User: Which surface of this bacterial DGC domain protein does my minibinder cover?

Target: MTGQRSRKATLLYSCSGCSDVAQLANEVAVRLDHAGHAEMSCIAGVGGGVPGLVRKARSGRVIIAIDGCQMHCAEHCLKRADVRPDHHVRLYEKGLRKRRGRRYGEEDIEQVVDQVVTLINTLDH

Binder: SISEKELRKLRKEISKLAQKVYRMGARSKEFTKIQFKGEIAVNRGNISLAKEYIKELKKALKALEKS

Co-folded model of the target and the binder:
């Protein structure tokens, strides 16, 4: 019998800046949501204090924050709402640096997606 | 504090190992799991456990370098 009712999916919050690495963070979160591995929620709503979105962030679900650069905007937004993510993925710590005038390609996106899937499975234990 | 400085050093060491794997173009679920466990240990302030995971990361990196 495999009809177990799972816990609510992991929440993902990504930074949304204009840099190549911030856009990579956002794309990773979008792909994980669309593939059913996690639920992406709105970092702008949390940062702006939108009550329903803050309430979701404070709901006790597992949270992964994904930031591209050292400004840690996604983490900062969550901290302002008194939320500490269960894990903070920092793309610059993986060698994915801010780059001028070019976007990260499919290979890098898929690599980070695979890594975050691994993280989700690790945190579920 | 002294503990906070040590934890930052350990997180940086994990990052350096992960960057080497990235530059190699290598993909390893085992390396990734150990990396995240090390990062979680750092986030929880567990210096001893983080150091143990760094040792495992170095071993896993050597195995990837031989592939």
């Amino acid at each position: 019998m495999t009809g177990q009712r799972s816990r609510k999916a992991t929440l993902l919050y990504s930074c949304s800046g204009c840099s190549d690495v911030a856009q990579l963070a956002n794309e990773v979160a979008v792909r994980l949501d669309h593939a059913g591995h996690a639920e992406m929620s709105c970092i702008a709503g949390v940062g702006g204090g939108v009550p329903g979105l803050v309430r979701k962030a404070r709901s006790g679900r597992v949270i992964i924050a994904i930031d591209g650069c050292q400004m840690h905007c996604a983490e900062h937004c969550l901290k302002r709402a008194d939320v500490r993510p269960d894990h903070h993925v920092r793309l610059y710590e993986k060698g994915l640096r801010k780059r001028r005038g070019r976007r990260y390609g499919e290979e890098d996106i898929e690599q980070v997606v695979d890594q975050v899937v691994t993280l989700i499975n690790t945190l579920d234990h | 504090s002294i503990s906070e400085k040590e934890l930052r050093k350990l997180r940086k060491e994990i990052s350096k190992l992960a960057q080497k794997v990235y530059r190699m173009g290598a993909r390893s679920k085992e390396f990734t799991k150990i990396q995240f466990k090390g990062e979680i240990a750092v986030n929880r302030g567990n210096i001893s456990l983080a150091k143990e995971y760094i040792k495992e990361l170095k071993k896993a990196l050597k195995a990837l370098e031989k592939s």

Model: It covers a strand around H87, the stretch from E93 to L96, and a helix face from E107 to L119. All target residues discussed are numbered above 80, beyond the binder's length. Every structure and effect here is computed, not measured.

User: Binder S15 hydrogen-bonds to the backbone of target E93, and loop residue R27 to that of E107. Does S15→Y + R27→K improve complementarity?

Model: No, predicted binding worsens sharply, with no reliable pose. Tyrosine may crowd the site, or lysine may not reproduce arginine's bonding.

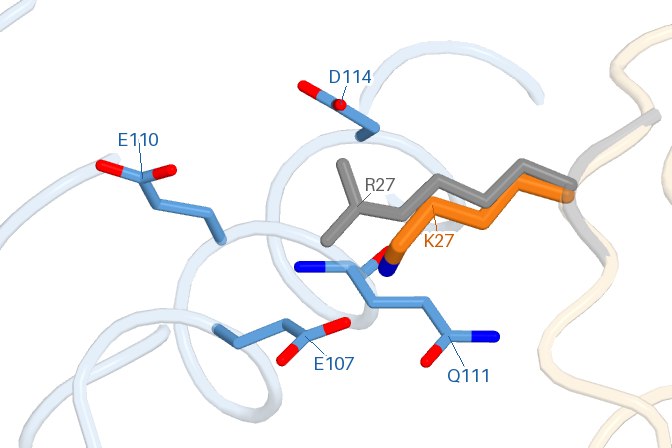
R27→K overlaid on the earlier pose near target E107 and Q111, with the old side chain gray, the new orange and the target blue. Throughout, dashed lines are the polar contacts of just the one model drawn; the description keeps to bonds found in a majority of the models.

User: F36, in helix 2, rests on target H87, Q115 and L119; A60 makes no lasting contact. What does F36→W + A60→V do to engagement?

Model: Engagement is predicted to be much stronger, making this the baseline. W36 adds target V89, K94 and T118, and hydrogen-bonds to Q115's backbone. The larger ring and its NH plausibly help, though V60 could contribute indirectly.

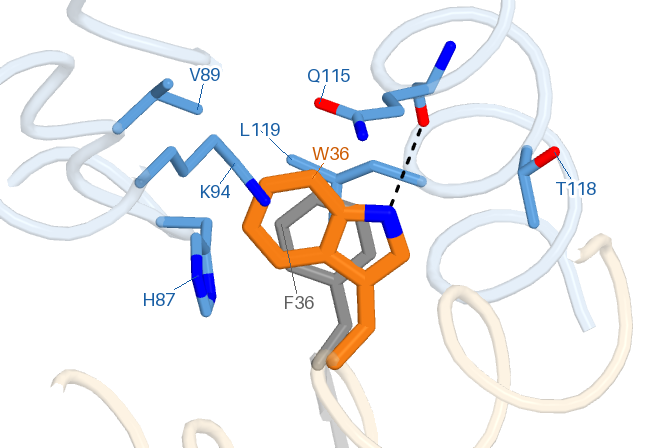
F36→W among target H87, V89, Q115 and L119.

User: Loop residue A26 grazes target Q111, while W36 spans H87 to L119. How does A26→L + W36→F affect complex formation?

Model: It is predicted to be disfavoured. L26 gains nothing, and F36 gives up V89, T118 and the backbone bond, the likelier cause.

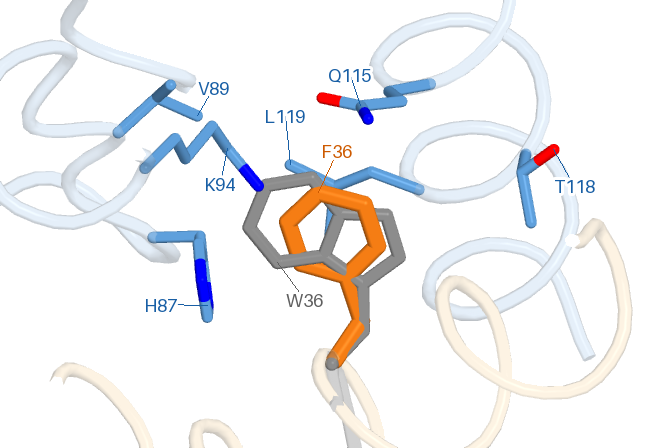
W36→F beside target V89, Q115 and T118.

User: I34 has no stable target contact, unlike W36 with its broad patch. Can I order I34→L + W36→V without losing binding?

Model: Yes, binding is expected to improve, and this becomes the baseline. V36 sits on target T118, L119 and T122, binder I40 gains L119 and T122, and L34 stays uninvolved. A smaller side chain may let helix 2 settle differently.

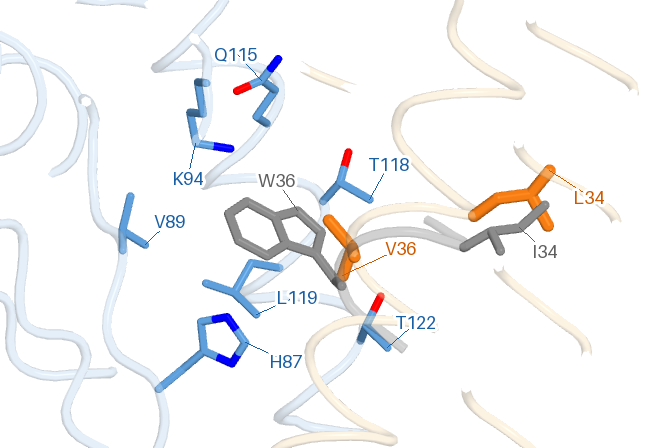
W36→V and I34→L, with target T118, L119 and T122.

User: Y22, in helix 1, lies on target G95 and L96 and hydrogen-bonds to D108. E39 sits near the like-charged target E93. Y22→F + E39→M: keep or toss?

Model: Toss; predicted binding is far worse, with no convincing pose. Losing the hydroxyl that bonds to D108 may outweigh any relief of repulsion.

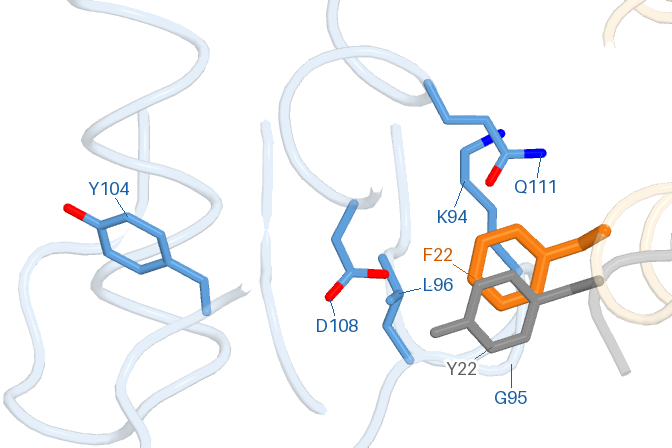
Y22→F near target G95, L96 and D108.

User: A26 brushes target Q111, and Q35 brushes K94. Could A26→G + Q35→M boost affinity?

Model: No, predicted binding is greatly reduced. M35 reaches target Q115, but binder R11 loses H88 and R90, and Y22 loses G95. Glycine might loosen the loop and shift helix 1.

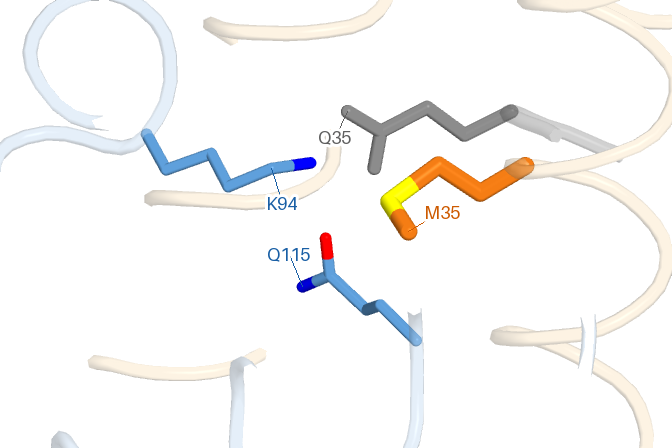
Q35→M with target K94 and Q115.

User: Y22 bonds to target D108, and N43 to D86's backbone. Does Y22→W + N43→L improve the fit?

Model: No, modelled binding worsens severely, and no pose is trustworthy. Leucine cannot make asparagine's bond, and tryptophan may be the wrong shape to reach D108.

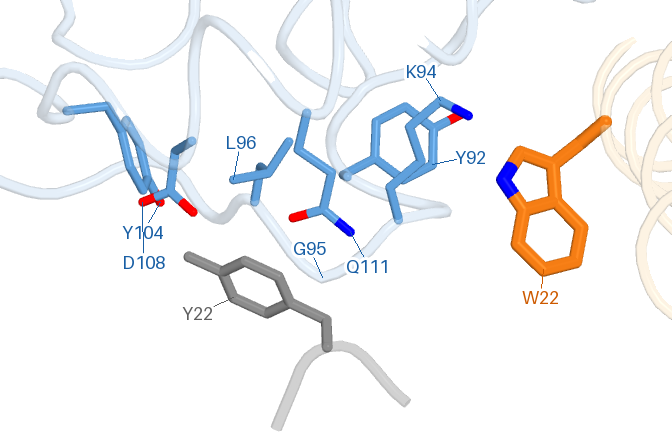
Y22→W overlaid on the earlier pose near target L96 and D108.

User: Y22 covers target G95, L96 and D108, while R44 only skims L123. What follows from Y22→F + R44→G?

Model: Much weaker engagement is expected. F22 retains only L96, again suggesting the hydroxyl matters, although glycine could also destabilize helix 2.

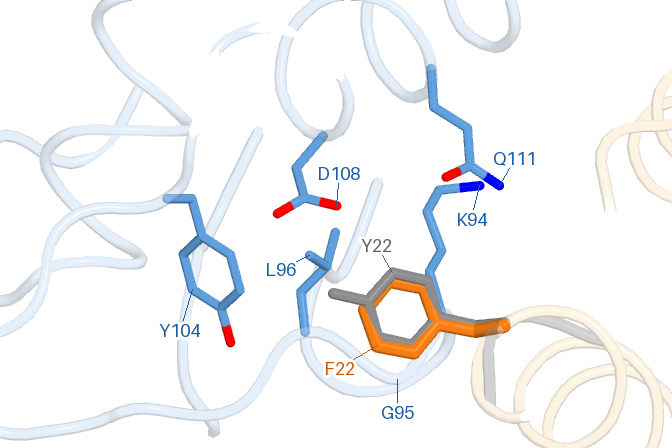
Y22→F beside target L96 and D108.

User: K33 grazes target T118, and V36 contacts T118, L119 and T122. Predict complex formation for K33→E + V36→F.

Model: It is predicted to be strongly disfavoured. E33 rests on T118 and F36 returns toward H87, while binder I40 loses L119. Tryptophan worked earlier, so bulk alone is an unlikely explanation, and the charge reversal may contribute.

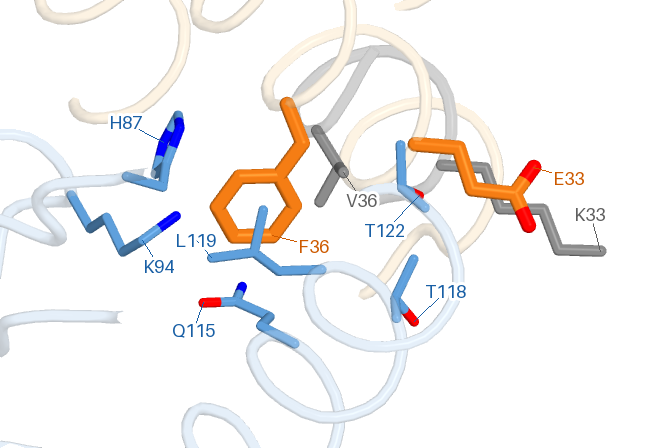
V36→F and K33→E near target H87, T118 and L119.

User: T32 lies against target Q115 and T118, and Y22 against G95, L96 and D108. Is Y22→V + T32→V safe to order?

Model: No, binding is expected to drop steeply. V22 keeps only G95, and V32 only Q115. Valine seems too short to replace tyrosine and cannot bond to D108.

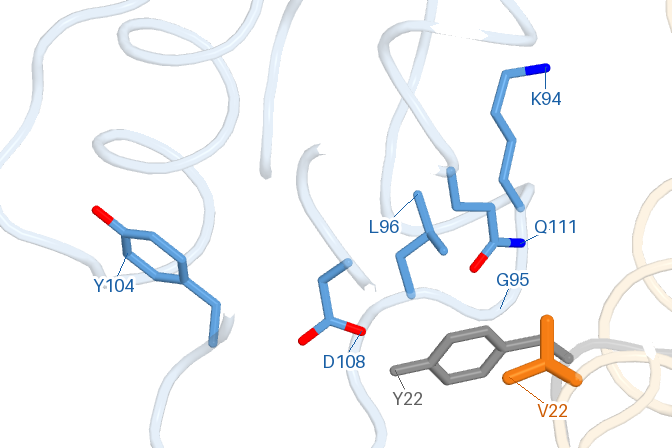
Y22→V near target G95, L96 and D108.

User: R11, in helix 1, salt-bridges target E93, bonds to H88's backbone and lies against R90. K33 skims T118. Keep or toss R11→M + K33→V?

Model: Toss; computed binding falls a long way. M11 hardly reaches E93, and V33 still just skims T118. Losing arginine's charge and hydrogen bonding is the probable cause.

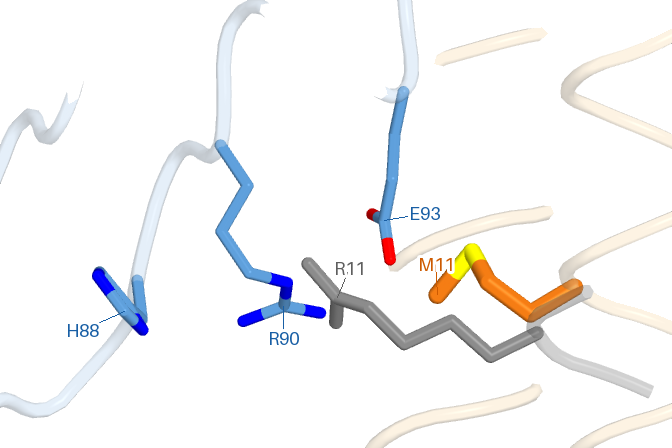
R11→M with target H88, R90 and E93.

User: V36 touches target T118, L119 and T122, and E39 lies near E93. Could V36→R + E39→R strengthen binding?

Model: No, it is predicted to weaken binding drastically, leaving no credible pose. R36 would put a charge on a largely nonpolar patch, and R39 might repel target K94.

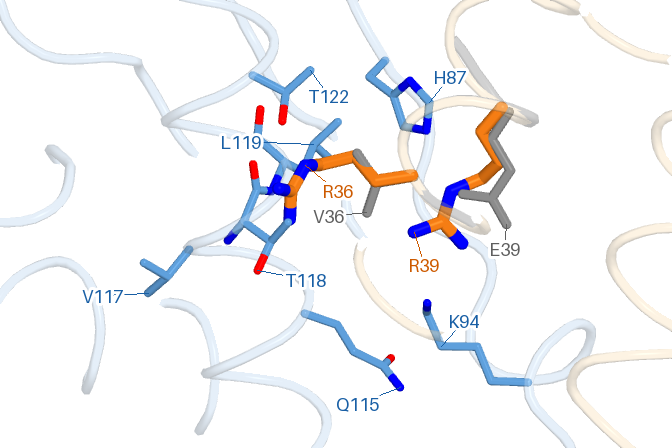
V36→R and E39→R overlaid on the earlier pose near target K94 and L119.

User: S15 bonds to target E93's backbone, and Q35 lightly touches K94. Does S15→Y + Q35→E improve complementarity?

Model: No, predicted binding is much worse. Y15 spreads over E93, K94 and G95, and E35 bonds to Q115, but binder R11 loses H88 and R90. The ring may push helix 1 out of place.

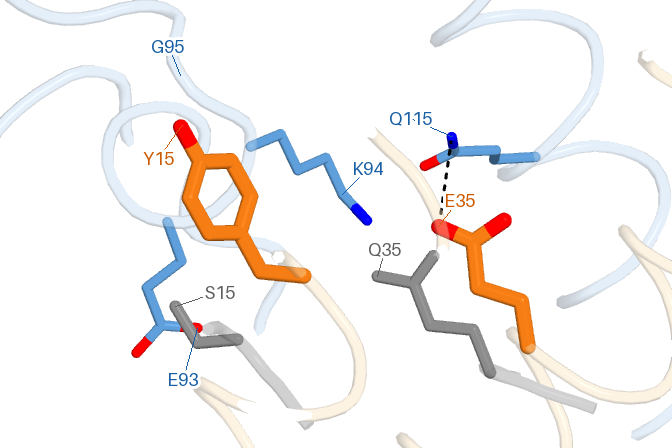
S15→Y and Q35→E near target E93, K94 and Q115.

User: S15 contacts target E93, and I40 rests on L119, T122 and L123. What would S15→A + I40→A do to engagement?

Model: Modelled engagement weakens. A15 still touches E93 without the hydrogen bond, and A40 merely brushes H87. Lost hydrophobic packing is a plausible reason.

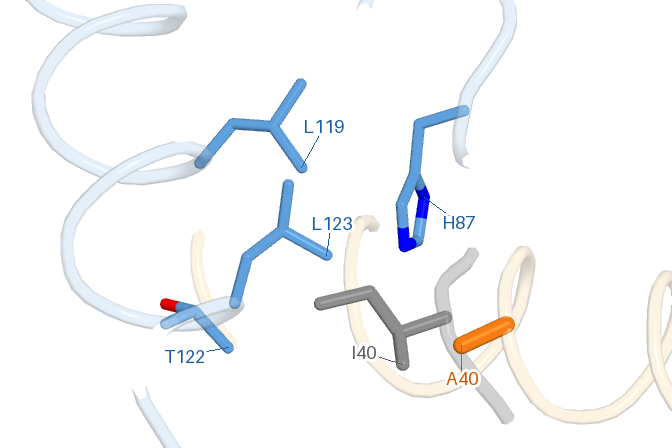
I40→A with target H87, L119, T122 and L123.

User: Neither K16, in helix 1, nor L49, in helix 3, contacts the target steadily. How does K16→E + L49→A affect complex formation?

Model: It is predicted to be favoured, giving a new baseline. Neither new residue touches the target, so direct contacts don't explain it. Elsewhere, binder A18 gains K94, Y22 gains Y104 and A26's backbone bonds to Q111, while S15 leaves E93 and R11 loses its H88 bond.

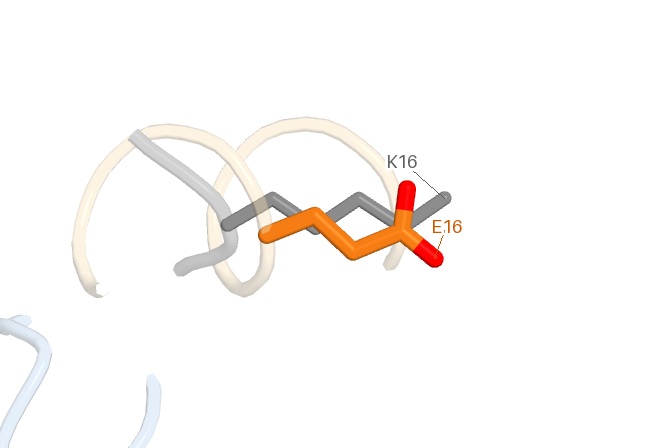
K16→E, with the old binder overlaid on the new pose and no target residue close enough to draw.

User: Y22 now touches target G95, L96, Y104 and D108. R27 salt-bridges D108 and bonds to Q111 and E107's backbone. Can I order Y22→V + R27→G without worry?

Model: No, computed binding drops sharply, and no dependable pose emerges. Both side chains that engage D108 are gone, which probably unmoors this end.

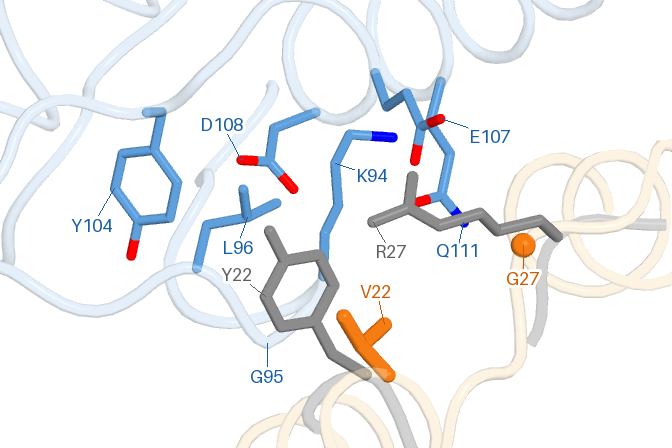
Y22→V and R27→G overlaid on the earlier pose near target E107, D108 and Q111.

User: Which design is best overall?

Model: The mutant carrying K16→E + I34→L + F36→V + L49→A + A60→V. It has a confidently modelled interface and is predicted to bind far better than the start.

Final sequence: SISEKELRKLRKEISELAQKVYRMGARSKEFTKLQVKGEIAVNRGNISAAKEYIKELKKVLKALEKS

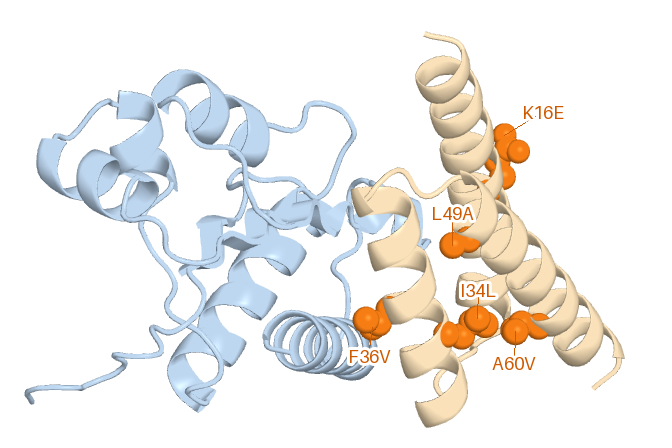
The final complex, with the target pale blue, the binder pale orange and changed side chains as orange spheres.

User: What does this target want from a binder?

Model: The predictions favour tyrosine at binder position 22, its ring on target G95, L96 and Y104 and its hydroxyl on D108. They favour arginines at 11 and 27, paired with target E93 and D108. Hydrophobic V36 and I40 cover the patch around target L119, with tryptophan at 36 an earlier alternative. Polar Q35, E39 and N43 bond to target K94, H87 and H88.

They argue against replacing Y22, tyrosine at 15, shrinking I40, arginines at 36 and 39, and glycine in the loop at 26 or 27. Mutations always came in pairs, so each single-position preference remains an inference.